# A Helical Minibinder Against Translation Initiation Factor IF-3

The target is translation initiation factor IF-3 from Bacillales, a protein that acts on the small ribosomal subunit as protein synthesis begins. Its sequence here, which may cover only one domain, is: MNEAIQSKVVRLVSDSGQQVLPTAQALNMAIEMGLDLVQINESDPPVCKILDSGKYKFELQKKEKQNKQNQKIIVTKEIRLSITIDENDFQTKVKSAITFLTKGYHVKVSVRFRGREITHSKIGEELLAHFCQEVSHLVNSKTEAILQGRVLSILLKP

The starting binder is a 65-residue pair of helices joined by a loop: SERERRLRIRAVRREYIMDYNEVRQDFFKSLLQADDEAEVAQARKDFRREMRDAREDFLEGLAAA

This is the structural model for those sequences.
Amino acid sequence: MNEAIQSKVVRLVSDSGQQVLPTAQALNMAIEMGLDLVQINESDPPVCKILDSGKYKFELQKKEKQNKQNQKIIVTKEIRLSITIDENDFQTKVKSAITFLTKGYHVKVSVRFRGREITHSKIGEELLAHFCQEVSHLVNSKTEAILQGRVLSILLKP
Amino acid sequence: SERERRLRIRAVRREYIMDYNEVRQDFFKSLLQADDEAEVAQARKDFRREMRDAREDFLEGLAAA
Repeated sequence: MNEAIQSKVVRLVSDSGQQVLPTAQALNMAIEMGLDLVQINESDPPVCKILDSGKYKFELQKKEKQNKQNQKIIVTKEIRLSITIDENDFQTKVKSAITFLTKGYHVKVSVRFRGREITHSKIGEELLAHFCQEVSHLVNSKTEAILQGRVLSILLKP
Repeated sequence: SERERRLRIRAVRREYIMDYNEVRQDFFKSLLQADDEAEVAQARKDFRREMRDAREDFLEGLAAA
């Protein structure tokens, strides 16, 4: 900003266009207008504007504040199912999913197919559907089942 | 033929290596994700079962080759 600008030449940008001129001349123009010369980027020559730096700084702070307010931290827990899962383990994992969904976590439920299991992809789809049915009362939305490589998965959102 | 059998054995070994690596990667991910001792214990239980399953598939594949 102003005297801190290190380049001897700047590209001064305005609503009517742009021009390349000595930094000292651009600074004098800003002083005559009662404004500040602000460097916008690190180009060669650097792009500068004549503007109210207090107002510009305020708009940047407003953007940062809005971004922080809109920031969400979403916890996603993964629950893996085996094609050969027994009923006892299945119910244990259902209870885990209930706990996670109740805490507000997203839950990724997945089945990995090993070698010969890949020919049983329909069984994996049915297993996921059955699991989702057991927790459906806590799920507000879910994705379609997605196969990536040998992993079939679905995302559950509370 | 013996050549076909050797090719089947090689495929079985390759699948075991893939399964083994995937089971280990899943285990480490589960440990990073775990928030308490119960989740750690479940991750270890899953790891032991999945490693056993991978070994059983390997042995069955060798026997069928």

The site is largely basic. The target's strands present K77, E78, R80 and R112, its loops contribute S82, R114, G115 and R150, and its helices carry D89, K93, F100, R116 and E117. Below, residues numbered above 65 belong to the target, and the rest belong to the binder unless marked otherwise.

None of these binders has been made or assayed; all structures and binding effects are computed. Each design is built on, and compared with, the best one so far, called the reference.

## The arginine patch and the strand face

Design 1 combines D19→H/E39→Q/D57→F. In the starting binder, D19 lies against target R114 and pairs with R150, E39 pairs with K77 and rests on F100, and D57 forms a salt bridge with R114. Predicted binding is about the same, and the start remains the reference. H19 and F57 both lie against R114, while Q39 contacts S96 and F100. New salt bridges in the shifted pose, including E22 to R114, may offset those lost.

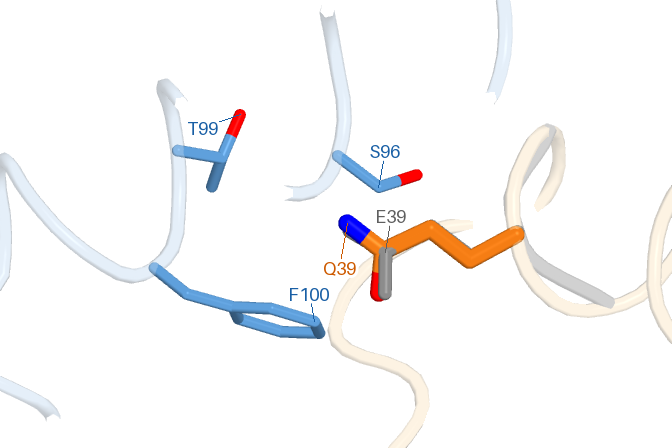
E39→Q with target S96, T99 and F100; in close-ups, the old side chain is gray, the new one orange and target residues blue. Each close-up shows one of several predicted models, with close polar atoms joined by dashes; only those that persist from model to model count as bonds in the text.

Design 2 makes V23→D/D26→E/Q33→Y. V23 only grazes target R112, D26 pairs with R80 and R112 and has a backbone hydrogen bond with R80, and Q33 has one with K77. The set is disfavored by the calculation. D23 gains salt bridges to R112 and R114, but E26 approaches the like-charged E78 and both backbone bonds disappear, which may outweigh the gain.

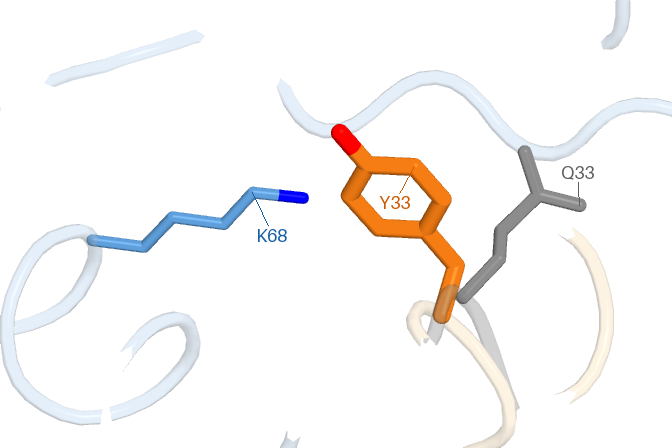
Q33→Y, shown with target K68.

In design 3, F27→D/R49→V/E50→K replaces a phenylalanine at the fringe of target R80, an arginine near K93 and a glutamate paired with R80 and R112. It is predicted to weaken binding greatly. No reliable pose emerges, though a positive charge facing these arginines is a plausible cause.

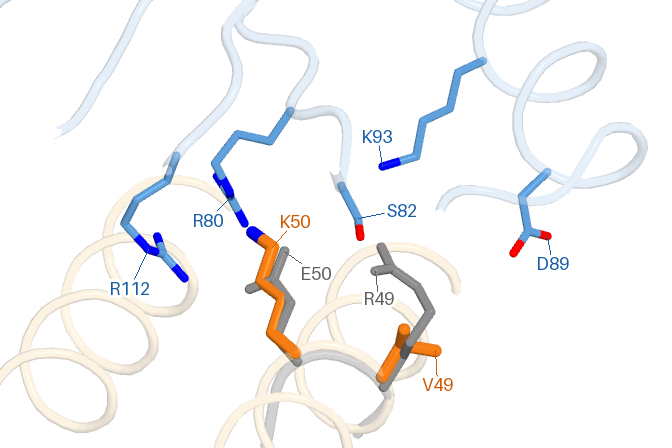
E50→K and R49→V, placed on the earlier pose with target R80, S82, D89, K93 and R112.

Design 4 carries only S30→V, at a serine that hydrogen-bonds to target R80. It comes out behind in the prediction. V30 merely brushes E78, and the shifted pose brings D26 near that same acid. Valine has no hydroxyl, so the lost hydrogen bond is the likely cost.

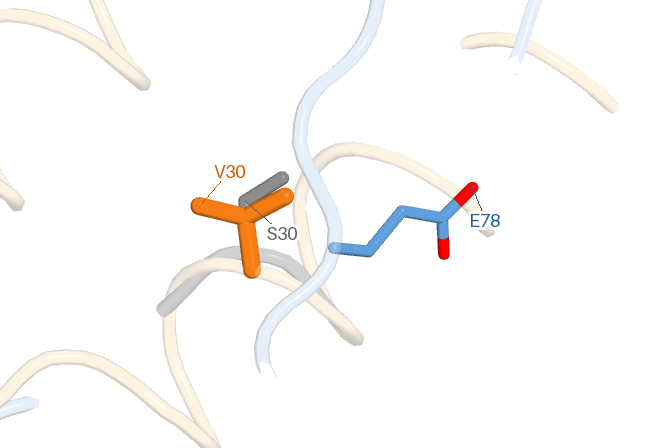
S30→V beside target E78.

Design 5 introduces M18→S/F27→H/E39→S. M18 and F27 have marginal contact with target R150 and R80, respectively, whereas E39 engages K77 and F100. The combination is predicted to impair binding. S18 hydrogen-bonds to R150, but S39 loses its partners, Q33 and D35 release K77, and K29 releases E78. This end of the interface appears to loosen, perhaps because serine is too short for position 39.

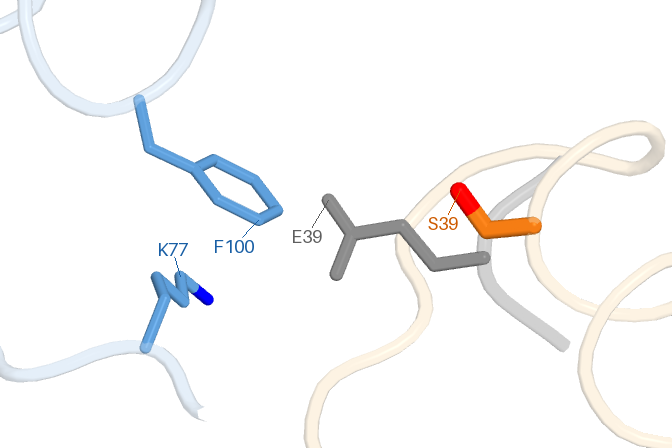
E39→S with target K77 and F100.

Design 6 makes D19→I/D46→E/E60→L. D19 contacts target R114 and R150, D46 pairs with K93, and E60 has no lasting partner. The result is far inferior by the score. Its pose is too uncertain to interpret, although removing negative charge could reduce attraction to this basic site.

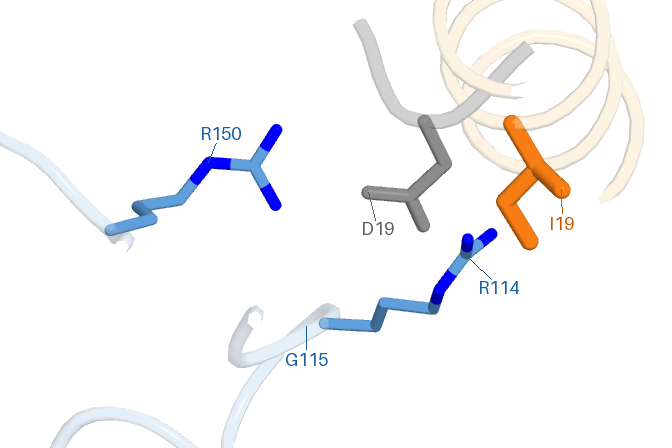
D19→I with target R114, G115 and R150.

In design 7, A11→Q alters a first-helix position with no stable target contact. The calculation finds little difference, and the change is not kept. Q11 also lacks a partner, and the shifted pose loses the E15 salt bridge to R150 at no evident cost.

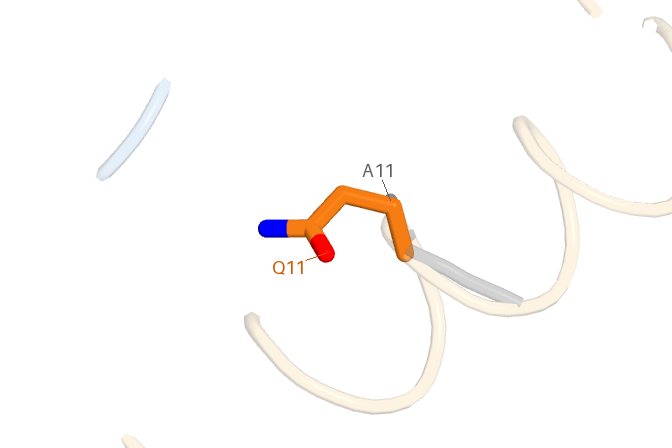
A11→Q, with no target residue near enough to draw.

## Around target R112 and R114

Design 8 makes V23→T, where valine lightly touches target R112. It is predicted to improve binding and becomes the reference. Threonine is close to valine in size and branching, but its hydroxyl hydrogen-bonds to R112. That bond probably explains the gain, which comes even though E50 loses its salt bridge to R80.

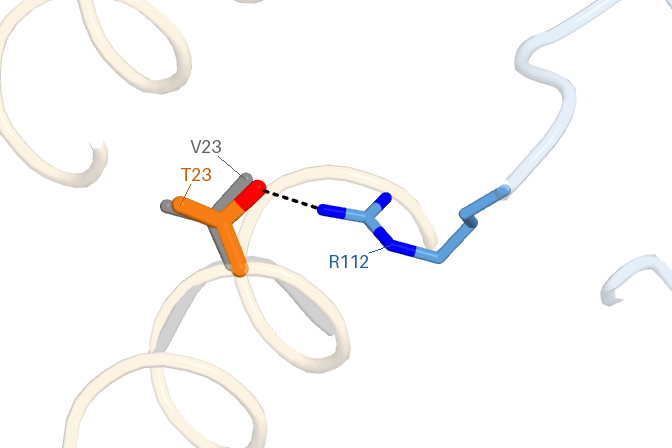
V23→T beside target R112.

Design 9 combines K29→R/E56→R. K29 pairs with target E78 and lies near K108, while E56 has no persistent contact. The pair is favored by the calculation, and both changes are carried forward. R29 keeps the E78 bridge, but each new arginine sits near a target arginine, so the local contacts do not explain the gain. It may come from the shifted pose, in which D19 pairs with R114 and E50 regains R80.

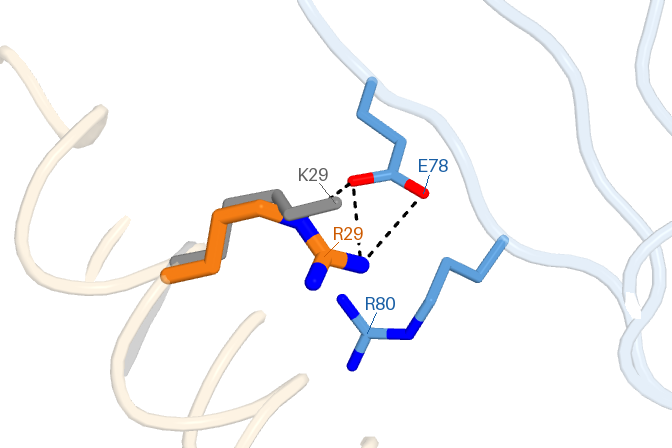
K29→R with target E78 and R80.

Design 10 introduces D19→N/T23→W/R49→K. In the reference, D19 pairs with target R114 and R150, T23 hydrogen-bonds to R112, and R49 lies near K93. This design comes out far behind in the prediction. N19 hydrogen-bonds to R150, W23 rests on R112 and K49 bonds to T84, while E50 loses both R80 and R112. The new contacts probably cannot replace the lost salt bridges.

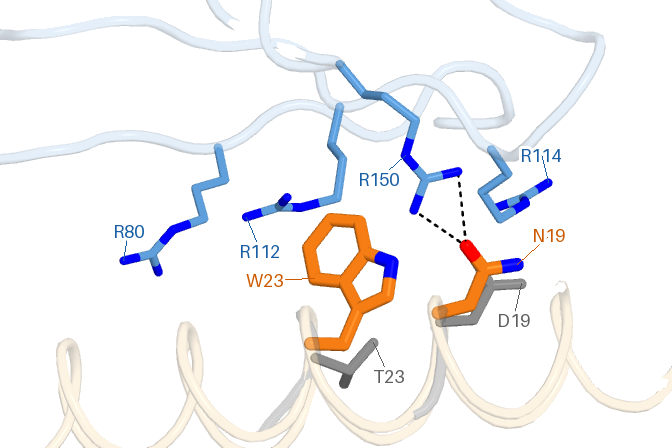
D19→N and T23→W among target R80, R112, R114 and R150.

In design 11, T23→A/R56→E replaces the threonine bonded to target R112 and reverts the arginine near R114. Binding is predicted to weaken. A23 hardly reaches R112, E56 finds no partner, and D19 loses its bridge to R114. This fits a useful role for the hydroxyl at position 23, though the reversion may also contribute.

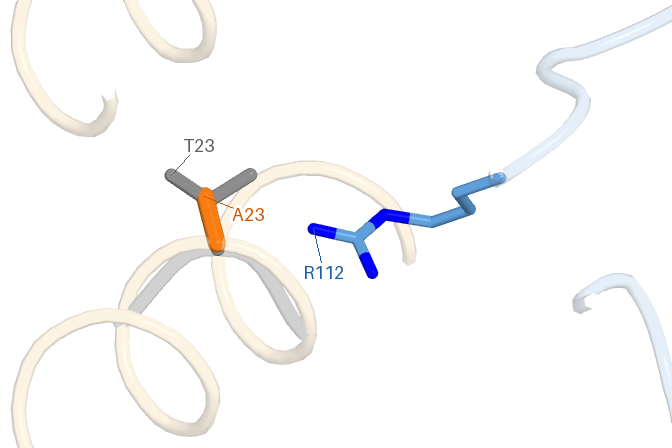
T23→A beside target R112.

Design 12 makes T23→L/S30→D/L32→I. T23 and S30 hydrogen-bond to target R112 and R80, respectively, and L32 has no regular contact. It is inferior by the score. D30 pairs with R80 but lies near E78, I32 meets target Q61, and L23 only skims R112. D26 loses its backbone bond and E50 its salt bridges, suggesting that the new contacts disrupt the existing polar network.

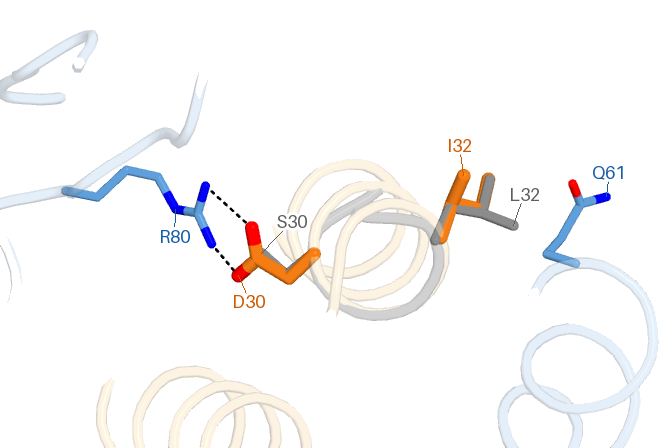
L32→I and S30→D with target Q61 and R80.

## The second helix and the interface margins

Design 13 combines K45→R/D57→V/G61→D. K45 pairs with target D89 and D57 with R114, while G61 has no steady partner. The set is predicted to strengthen binding and becomes the reference. R45 leaves D89, V57 lies against R114, and D61 forms a salt bridge with R116. As the pose shifts, T23 bonds to R114 and D53 to S82, while D19 releases R150. Extending the interface to R116 may help, but no single change can be credited.

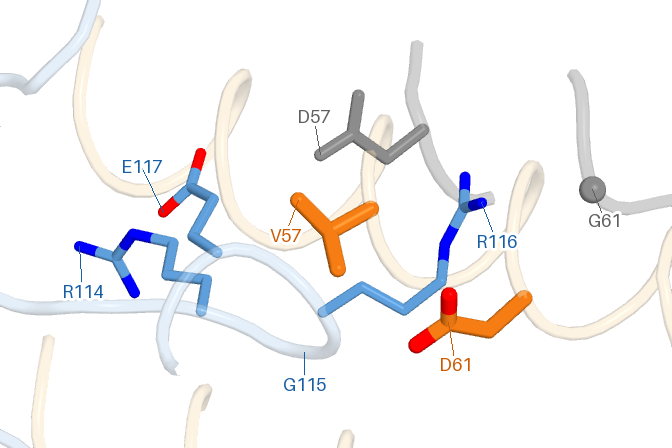
D57→V and G61→D with target R114, G115, R116 and E117.

Design 14 introduces D19→W/R49→L, where D19 now pairs with target R114 and R49 with D89. The calculation disfavors it. W19 still rests on R114, L49 scarcely meets D89, and E50 moves from R80 to R114. Trading charge pairs for hydrophobic side chains probably suits these positions poorly.

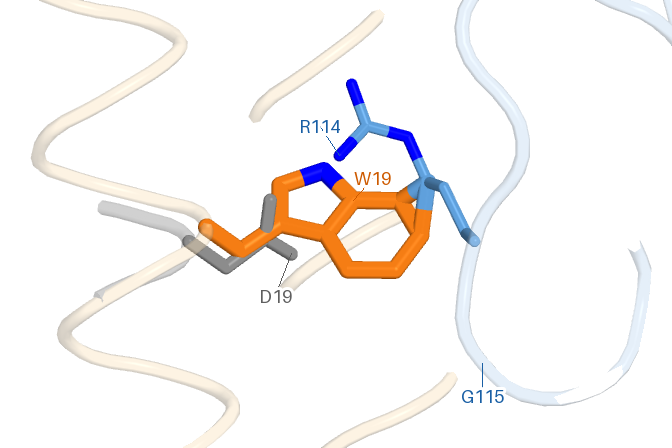
D19→W with target R114 and G115.

In design 15, E4→A affects a residue near the binder's amino terminus that has no lasting target contact. The prediction is essentially unchanged, and E4 stays. Alanine makes no steady contact either, as expected for a position outside the interface.

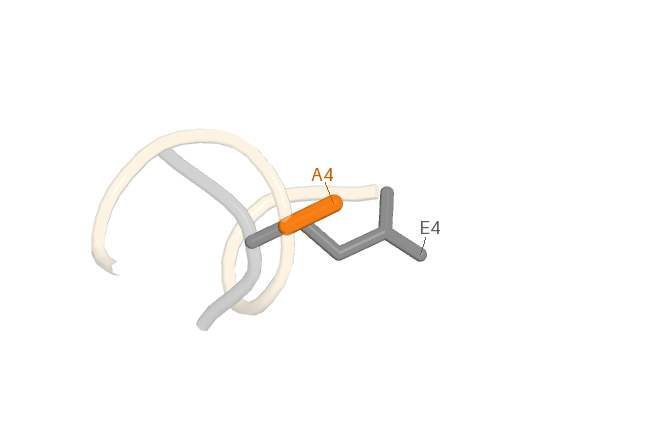
E4→A, with no target residue within drawing distance.

Design 16 makes Q33→Y/E39→V/E50→Q. Q33 has a backbone hydrogen bond with target K77, E39 contacts K77 and F100, and E50 pairs with R80. These changes are predicted to impair binding severely. Y33 makes only glancing contacts, V39 has no stable partner, and Q50 bonds to R114 instead. Loosening the hold on K77 and R80 together is the likely reason.

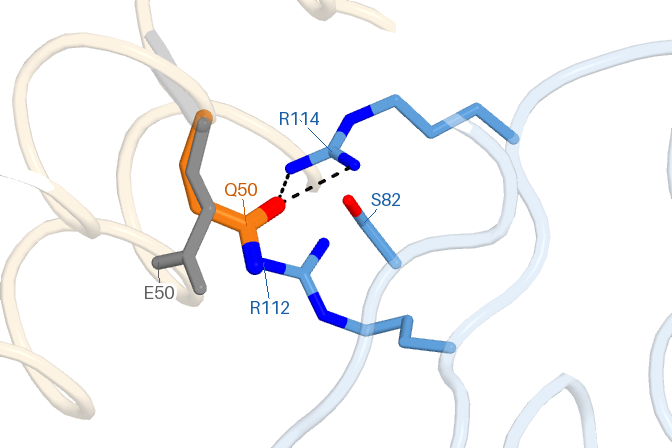
E50→Q with target S82, R112 and R114.

Design 17 carries Q42→M, at a glutamine that brushes target T92 and K93. It comes out about level in the prediction and is not retained. M42 settles against F100, but this added hydrophobic contact appears to offer little net benefit.

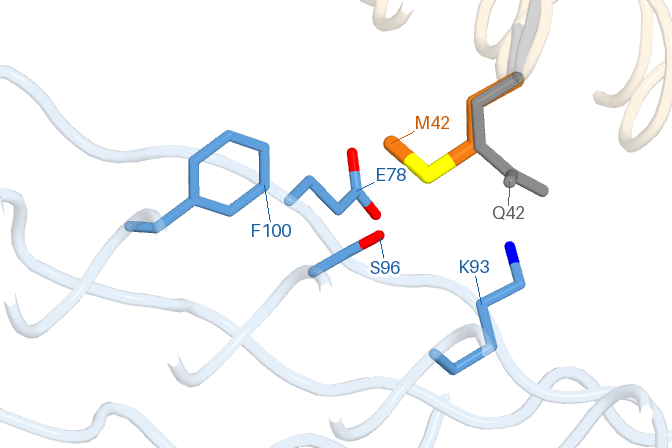
Q42→M with target E78, K93, S96 and F100.

Design 18 combines E22→D/R45→A/A54→G. E22 pairs with target R112, R45 has no regular partner, and A54 grazes R114. The calculation is roughly indifferent, so the reference stands. The shorter D22 all but loses R112, yet D19 and T23 now engage that arginine and may compensate. A45 and G54 add no contacts.

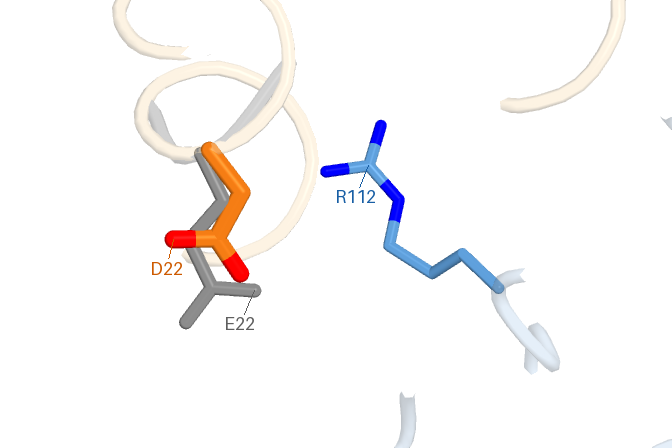
E22→D beside target R112.

Design 19 introduces E15→D/F47→Y/A54→V. E15 pairs with target R150, F47 has no stable target contact, and A54 just reaches R114. The set is superior by the score, and all of it is kept. D15 lies against G115 and V54 against R114, while Y47 remains unengaged. D19 also gains a hydrogen bond to the G115 backbone, and V57 meets E117. A closer fit around this target loop probably helps, although the changes are not tested separately.

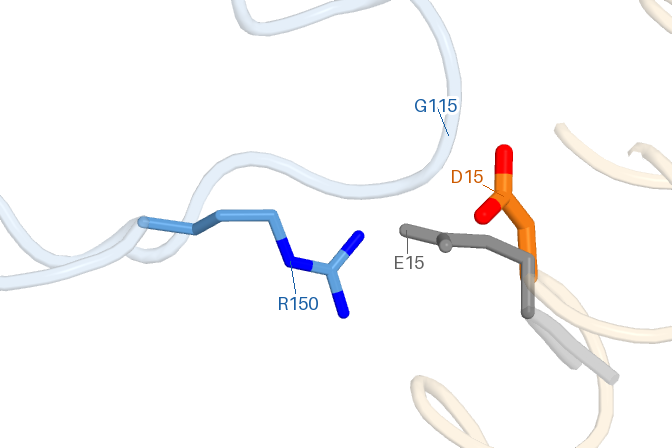
E15→D with target G115 and R150.

## The interface as a whole

Design 19 is the best overall and comes out far ahead of the start in the prediction, with a confidently modelled interface. It carries E15→D/V23→T/K29→R/K45→R/F47→Y/A54→V/E56→R/D57→V/G61→D.

Its sequence is: SERERRLRIRAVRRDYIMDYNETRQDFFRSLLQADDEAEVAQARRDYRREMRDVRRVFLEDLAAA

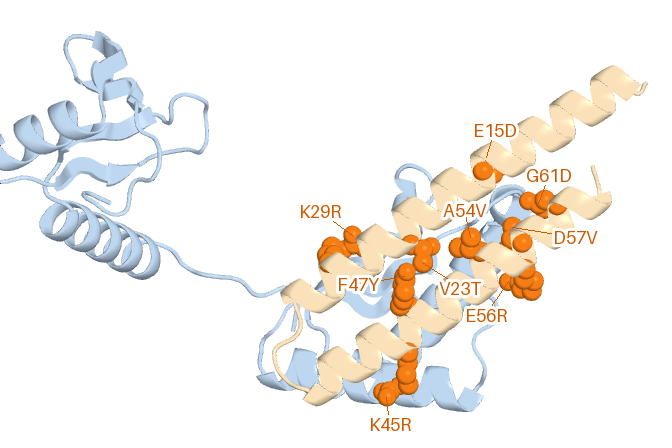
The whole final complex, with the target pale blue, the binder pale orange and side chains that differ from the start as orange spheres.

The predictions favor a binder that meets the target's basic residues with well-placed acids. At the centre, binder D19, E22, D26 and E50 engage target R80, R112, R114 and R150. Around them, D35 and E39 hold K77, D46 pairs with K93, and D61 contacts R116. Binder arginines at 29, 49 and 56 answer the target's acids E78, D89 and E117.

Small hydroxyl-bearing side chains are favored at binder positions 23 and 30. This is the clearest evidence, since single changes show threonine at 23 and serine at 30 each outscoring valine. Valines at 54 and 57 appear to suit the surface of target R114, whose side chain has a nonpolar stem, though that support comes only from combined changes.

The predictions argue most strongly against replacing E50, as both designs that do so fall far behind, albeit with other changes present. With the same caveat, they discourage isoleucine or tryptophan at 19, bulky hydrophobic residues at 23, tyrosine at 33 and short side chains at 39. Added negative charge is not enough in itself, since designs with aspartate at 23 or 30 gain salt bridges and still score lower. The calculation tends to favor new contacts that leave most of the polar network around target K77, R80 and R112 in place.